# Mutational analysis of a minibinder against a bacterial rubrerythrin domain protein

The binder covers a largely helical surface of a bacterial rubrerythrin diiron-binding domain-containing protein, where aromatic and aliphatic side chains lie beside arginines and a polar loop. All structures and binding effects described here are computed, and none is measured.

Target sequence: MEGKPIIILFKENELNISKLYAFYALNIPQKKDFWERLSEEEVAHAASISGNYESGDKEGGIIENKFSRGVIRYVMDFVIEQIEKAKNEKISHQDALLTALRIERSMLEKKCFDIFAPASETLKNVLRKLNDETEQHVEILIKELKKNKVIFK

Starting 78-residue minibinder: QEYVRIDDLYSEEFRSFMISEIRRLVPDASPHEIASLLAAVQFVLAKKYDISDEDPYPRDEMKKKIVEVVKELIDRFQ

The two are predicted to dock like this:
């Protein structure tokens, strides 16, 4: 019955994604600025959630369905797995881009109104903004993938 | 002889097929529940196949995999 509010899991996931991108910046020094920028933007996403949560109703403001926690935890587990991979292996820029695209698209497909069902207008506006920024990240990743066509191997 | 690329997983054809399969297994699923499962199905398939323009996956085999993944996730998340 008891567990972290799902909005806190969402915030934790944004921080994990930031951490992953920070490891990509370390792994891929020739693309350091690219990955550091994305990492910093994910920290800003987490801060937006925290500010809203602390200033609003602490009951979370998100209506869960019976699949909500399973879905977010599945994505969180994947991100954590990728962090461990980035610590222990060399990760190419192309592989990092493909992994990031997969993560960002999963966040885009979790529309704030359909998946997280915000109960307040304030949280709805926060999630809408985060969705818009995720769309921008997808565009950035696709553009970078096109610039770095599969030349490796 | 038709093949699937990563962008195809997000196409209306595959979205509709995934939604149809979700509704078959969870007939009373709300729109909110369908959206959650759809996102998870797409996420799993993208991970599992790492599909690129250079290495596409057969379309008919992908539909079989969609059926398997939808069932697995519904069982796992209920």
């Amino acid at each position: 019955m008891e567990g972290k509010p799902i909005i806190i899991l969402f915030k934790e996931n944004e921080l994990n994604i930031s951490k992953l991108y920070a490891f990509y910046a370390l792994n891929i020094p020739q693309k350091k600025d690219f990955w550091e920028r994305l990492s910093e933007e994910e920290v800003a996403h987490a801060a937006s959630i925290s500010g809203n949560y602390e200033s609003g109703d602490k009951e979370g403001g998100i209506i869960e369905n019976k699949f909500s926690r399973g879905v977010i935890r599945y994505v969180m587990d994947f991100v954590i797995e990728q962090i461990e991979k980035a610590k222990n292996e060399k990760i190419s820029h192309q592989d990092a881009l493909l992994t990031a695209l997969r993560i960002e698209r999963s966040m885009l497909e979790k529309k704030c109104f359909d998946i997280f069902a915000p109960a307040s207008e304030t949280l709805k506006n926060v999630l809408r903004k985060l969705n818009d920024e995720t769309e921008q990240h997808v565009e950035i990743l696709i553009k970078e993938l096109k610039k770095n066509k599969v030349i490796f191997k | 002889q038709e093949y699937v690329r990563i962008d195809d997983l997000y196409s209306e054809e595959f979205r509709s097929f995934m939604i149809s399969e979700i509704r078959r297994l969870v007939p009373d699923a709300s729109p909110h529940e369908i959206a959650s499962l759809l996102a998870a199905v797409q996420f799993v398939l993208a991970k599992k196949y790492d599909i690129s323009d250079e290495d596409p996956y057969p379309r008919d085999e992908m539909k079989k995999k969609i059926v398997e993944v939808v069932k697995e996730l519904i069982d796992r998340f209920q």

Binder helix 3 runs from the target's Asn65 and Phe67, past Tyr74, to Phe78 and Arg102. Helix 4 lies against target Phe67, Gly70, Val71 and Tyr74, while helix 1 meets target Arg105. Each mutant is compared with the parent, meaning the best design up to that point.

## K47T

K47T is superior by the score and is carried forward. In helix 3, threonine gives up the lysine's salt bridge to target Glu81 but still rests on target Phe78 and Arg102. A backbone hydrogen bond to Arg102 passes from binder Phe43 to Ala46. A short, neutral side chain may suit the neighborhood of this arginine better than a second positive charge.

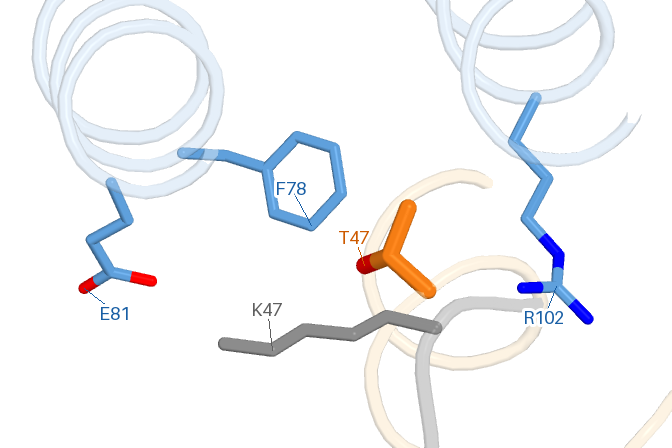
K47T beside target Phe78, Glu81 and Arg102, with the old side chain in gray, the new one in orange and target residues in blue. Dashes in these pictures mark polar contacts in a single prediction; a bond that most other predictions lack is treated as absent in the text.

## H32D

This mutation is expected to hurt and is dropped. Binder His32, in helix 3, makes a backbone hydrogen bond to target Asn65 and touches target Ala117. Aspartate also bonds to Asn65 but loses Ala117, and its charge may be unwelcome near target Asp114.

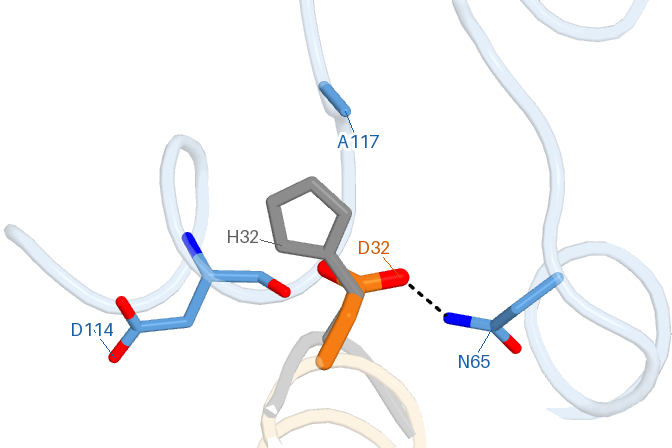
H32D with target Asn65, Asp114 and Ala117.

## A39S

The score is essentially unchanged by A39S, so the parent stays. Binder Ala39 in helix 3 lies against target Ile115, whereas serine only grazes target Val71 and Ser106. The added hydroxyl finds no steady partner.

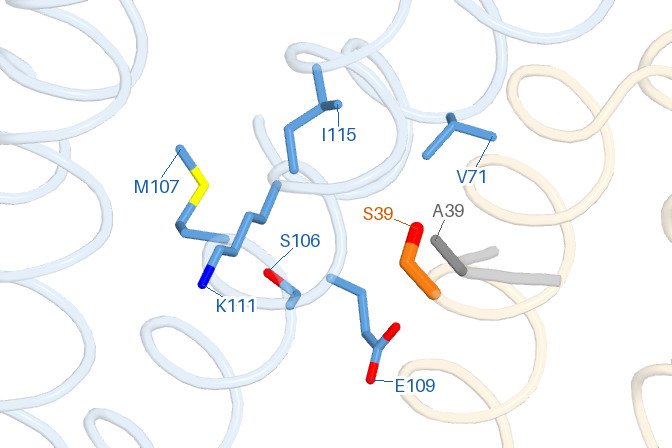
A39S among target Val71, Ser106 and Ile115.

## R5Y + H32K + A35L

Together these mutations are inferior by the score and are discarded. Binder loop position 5 has no steady target contact in either form. Lys32 reaches target Asp114 and Ala117 but loses the backbone bond to Asn65. Leu35 only brushes target Asp114 and Ile115, where alanine sat against Asp114, and binder Ala40 leaves target Val71. No single mutation can be blamed.

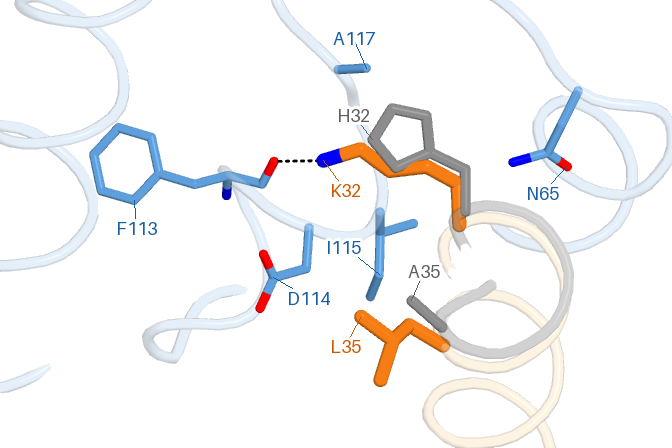
H32K and A35L near target Asn65, Asp114, Ile115 and Ala117.

## F77Y

F77Y is expected to hurt greatly and is not kept. Binder Phe77 in helix 4 contacts target Phe67, Gly70, Val71 and Tyr74, and tyrosine retains only the first two. This largely nonpolar site probably has neither room nor a hydrogen-bond partner for the hydroxyl.

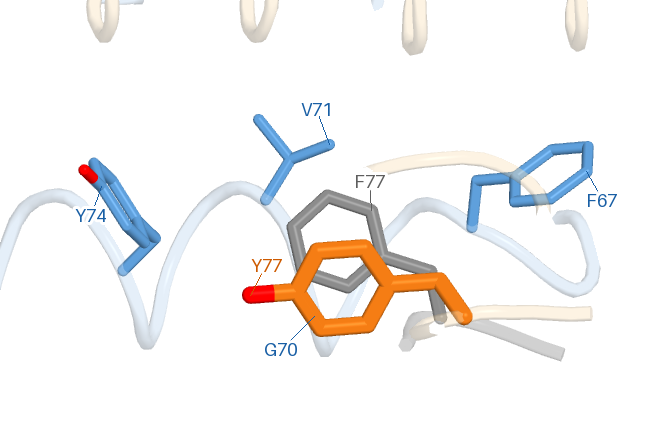
F77Y against target Phe67, Gly70, Val71 and Tyr74.

## V4L + V44G + I51M

The triple mutant is superior by the score and becomes the parent. In the binder's loops, position 4 still has no steady target contact and position 51 still just grazes target Arg102. In helix 3, glycine removes most of the contact between Val44 and target Tyr74. Binder Leu73 now settles on that ring, while binder Gln78 leaves target Phe67. Clearing space near Tyr74 may explain the gain, but V44G is not isolated here.

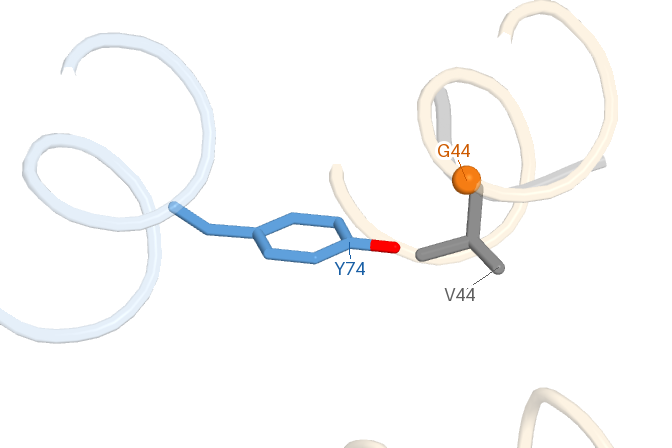
V44G beside target Tyr74.

## G44Y

Tyrosine at binder position 44 is expected to hurt, and glycine is retained. The new ring lies on target Tyr74 and binder His32 gains target Ile115, but binder Leu73 and Arg76 both lose Tyr74. Bulk here appears to compete with helix 4 for the same ring.

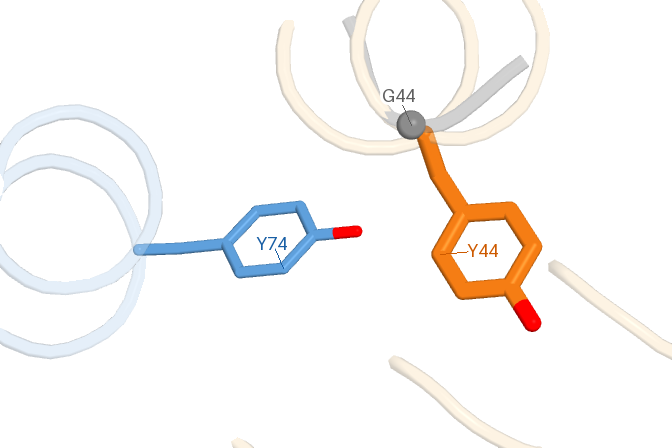
G44Y beside target Tyr74.

## Y3W + V26F + F43L

This combination is far inferior by the score and is set aside. In the binder's loops, Trp3 trades the tyrosine's contact with target Ile142 for a slight touch on Lys146, and Phe26 firms up a marginal contact with target Phe67. In helix 3, Leu43 keeps target Tyr74, Val75 and Ser106 but misses Phe78. Binder Ala40 replaces Leu73 on Tyr74, and Met51 gains target Arg102. Losing the Phe43 ring is a plausible cause, though the three effects cannot be separated.

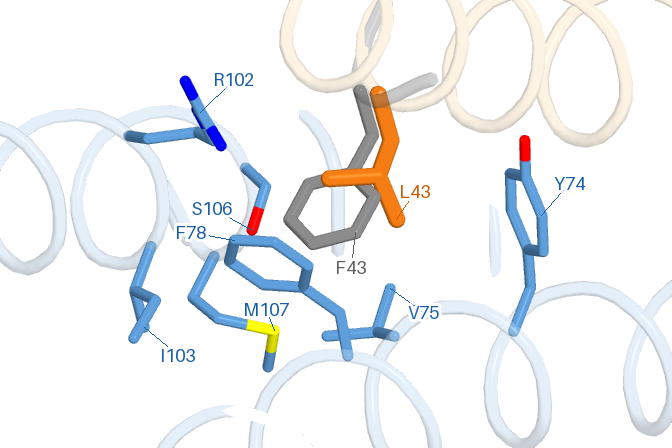
F43L among target Tyr74, Val75, Phe78 and Ser106.

## D7E + A46D + K48R

These mutations leave the score about level and are not adopted. In binder helix 1, Glu7 loses the aspartate's salt bridge to target Arg105. In helix 3, Asp46 lies against target Arg102 without the alanine's backbone bond, and Arg48 makes fuller contact with target Tyr74. Binder Val26 also gains target Phe67. Gains and losses may cancel, or each may matter little.

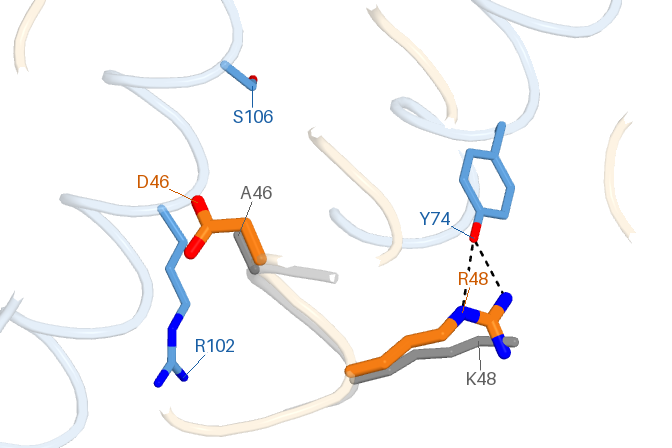
A46D and K48R with target Tyr74, Arg102 and Ser106.

## Q1E + S52M + L73E

The three mutations are jointly expected to hurt, so the parent stands. In the binder's loops, Glu1 loses a faint contact with target Lys149, and Met52 lies on target Leu98 where serine grazed Arg102. In helix 4, Glu73 stays on target Tyr74 and adds a hydrogen bond to it. The pose shifts, and binder His32 gains target Ile115. The contacts alone do not explain the decline.

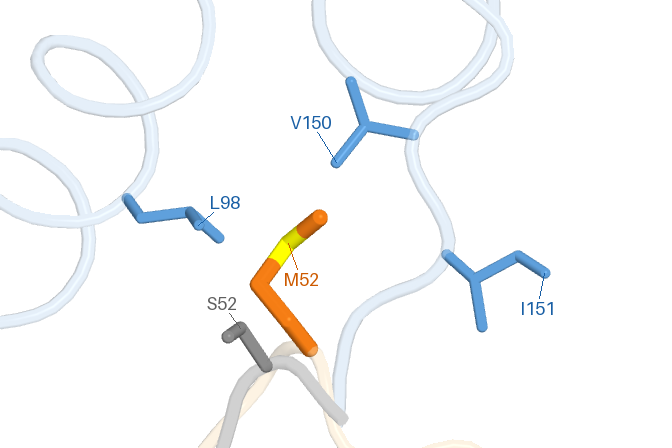
S52M near target Leu98, Val150 and Ile151.

## I6L

I6L is neutral by the score and is not carried forward. In helix 1, isoleucine lightly touches target Leu101, Arg102 and Arg105, while leucine rests on Arg105. Binder Asp50 gains a salt bridge to target Arg102 and binder Glu54 meets target Ile151, with no net predicted benefit.

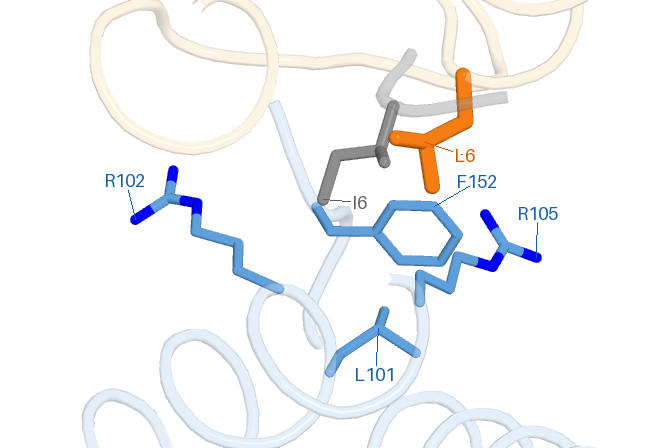
I6L with target Leu101, Arg102 and Arg105.

## A40Y

By the score, A40Y is inferior, and alanine stays. The larger side chain in helix 3 keeps target Val71 and adds Tyr74, but binder Phe77 loses both. As at position 44, an added ring seems to take surface that helix 4 already covers.

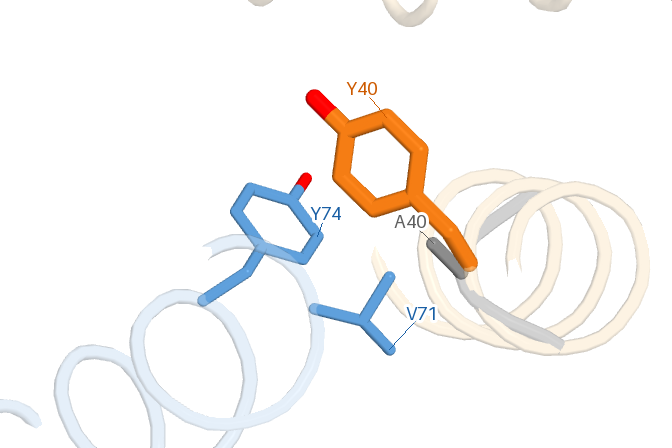
A40Y against target Val71 and Tyr74.

## F43M

Methionine at binder position 43 is expected to hurt and is rejected. It holds target Val75 and Ser106 but loses the aromatic pair Tyr74 and Phe78. Leucine also missed Phe78, which suggests that spanning this patch takes a broad, flat ring.

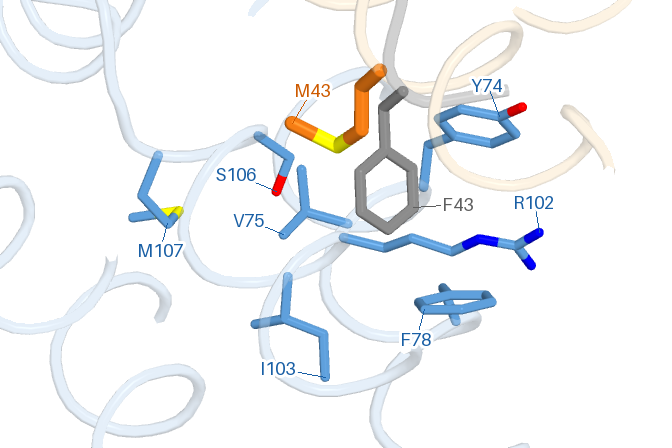
F43M among target Tyr74, Val75, Phe78 and Ser106.

## E33D

E33D is inferior by the score and is dropped. Binder Glu33 in helix 3 lies along target Asn65, Lys66 and Phe67. Aspartate, one methylene shorter, reaches only Phe67, and binder His32 loses target Glu64. Since the charge is unchanged, reach is the likely difference.

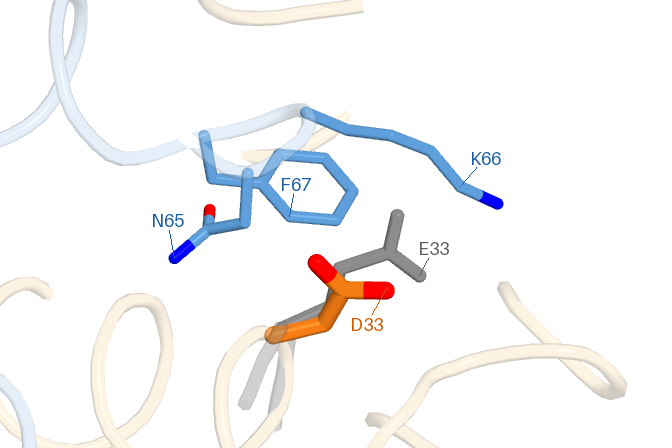
E33D along target Asn65, Lys66 and Phe67.

## E2N + H32R + L37F

This mutant is expected to hurt severely and is discarded. Binder loop residue Asn2 leaves target Leu98 and skims Ile151 and Phe152. In this comparison the parent's His32 contacts target Ile63, Glu64 and Asn65, with hydrogen bonds to Asn65 and the Asp114 backbone. Arg32 bonds to the backbone of target Phe113 and Asp114 and touches Ala117, but abandons the Asn65 loop. In helix 3, Phe37 contacts target Phe67 as leucine did. Release of the loop may be responsible, although H32R is not tested alone.

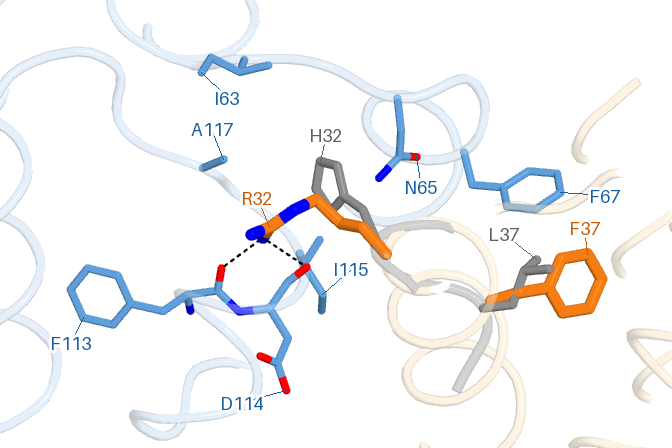
H32R and L37F with target Asn65, Phe67, Phe113 and Asp114.

## L73I

The score hardly moves with L73I, and leucine is kept. The pose shifts, and binder Ile73 extends from target Tyr74 to Phe67, Gly70 and Val71, while binder Phe77 loses all of these except Gly70. Binder Ile6, Val26 and Val69 gain target Lys153, Phe67 and Tyr74, respectively. One nonpolar side chain appears to stand in for another on the same patch.

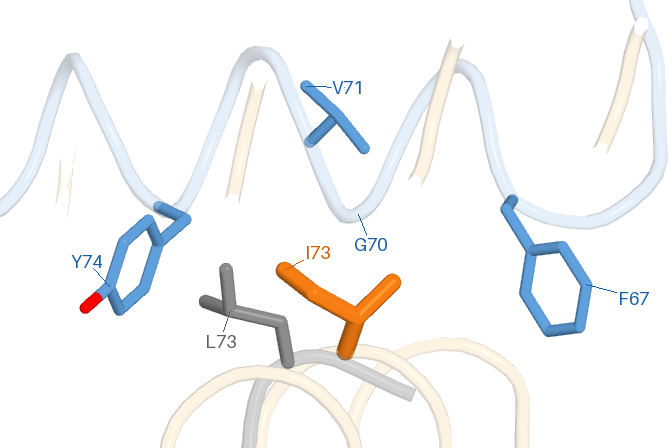
L73I with target Phe67, Gly70, Val71 and Tyr74, the old binder laid onto the new pose.

## E33L

E33L is far inferior by the score and is not retained. The mutant cannot be placed on the target with confidence, so no contacts can be assigned to replace those of binder Glu33 with target Asn65, Lys66 and Phe67. Taken with E33D, this suggests that the position needs both length and a polar, probably acidic, tip.

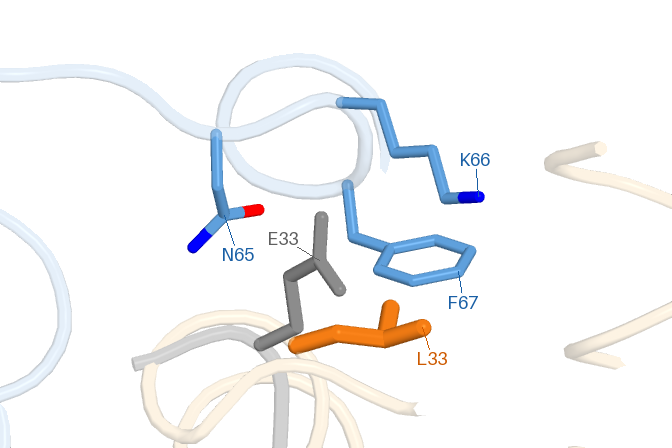
E33L near target Asn65, Lys66 and Phe67, the mutant laid onto the parent's pose.

## E2N

On its own, E2N is expected to help, and it is carried forward. Binder Glu2 rests on target Leu98, whereas asparagine has no steady contact. Binder Met51 gains target Arg102, and binder Asp7 loses its salt bridge to target Arg105. These changes do not clearly explain the gain, but the result points to H32R, L37F or both as the liability in the earlier combination.

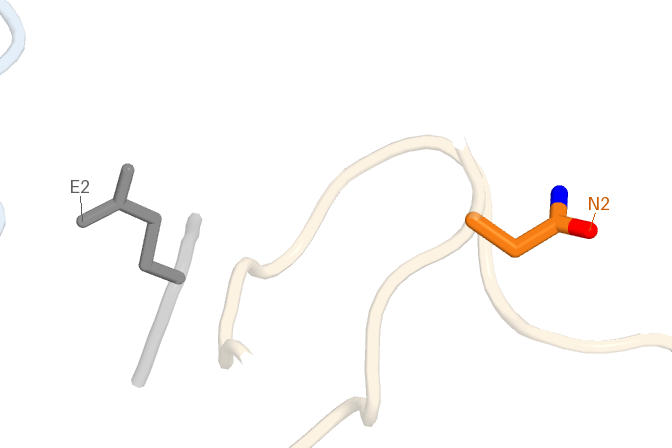
E2N with the old binder laid onto the new pose, and no target residue close enough to be drawn.

## The best design

The best design carries E2N + V4L + V44G + K47T + I51M. It is far superior to the starting binder by the score, and its interface is predicted with confidence.

Final sequence: QNYLRIDDLYSEEFRSFMISEIRRLVPDASPHEIASLLAAVQFGLATKYDMSDEDPYPRDEMKKKIVEVVKELIDRFQ

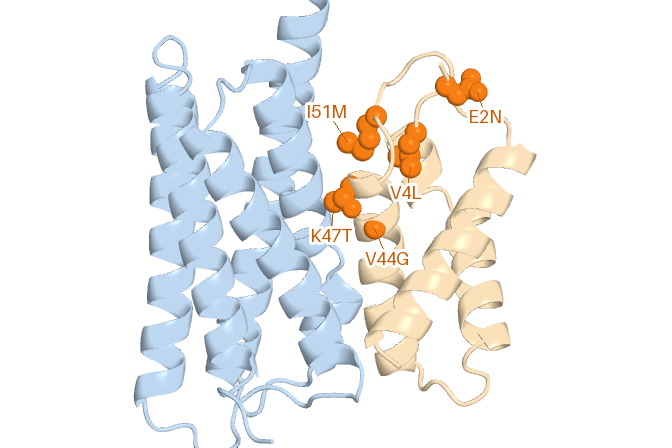
The final complex, with the target in pale blue, the binder in pale orange and the side chains that differ from the start as orange spheres.

## What the predictions favor on this target

The predictions favor two phenylalanines on the target's nonpolar surface. Binder Phe43 spans target Tyr74, Val75, Phe78, Arg102 and Ser106, and binder Phe77 covers target Phe67, Gly70, Val71 and Tyr74. Methionine at 43 and tyrosine at 77 are both expected to weaken binding. Nearby, small residues are preferred, alanine at binder position 40 and glycine at 44, apparently leaving target Tyr74 open to binder Leu73, Arg76 and Phe77. Isoleucine serves about equally well at 73.

At the target's Asn65 loop, the favored binder residues are His32 and a full-length Glu33, accompanied by the Ser36 hydrogen bond to Asn65 and by Leu37 on target Phe67. Every mutant that alters position 32 or 33 is inferior by the score. At the other end, threonine is preferred to lysine at binder position 47, binder Ala46 and Met51 engage target Arg102, and binder Ile6 and Tyr10 lie on target Arg105. The starting salt bridges to target Glu81 and Arg105 appear dispensable. The predictions argue against crowding Tyr74 with extra rings, adding a hydroxyl to Phe77 and loosening the hold on the Asn65 loop.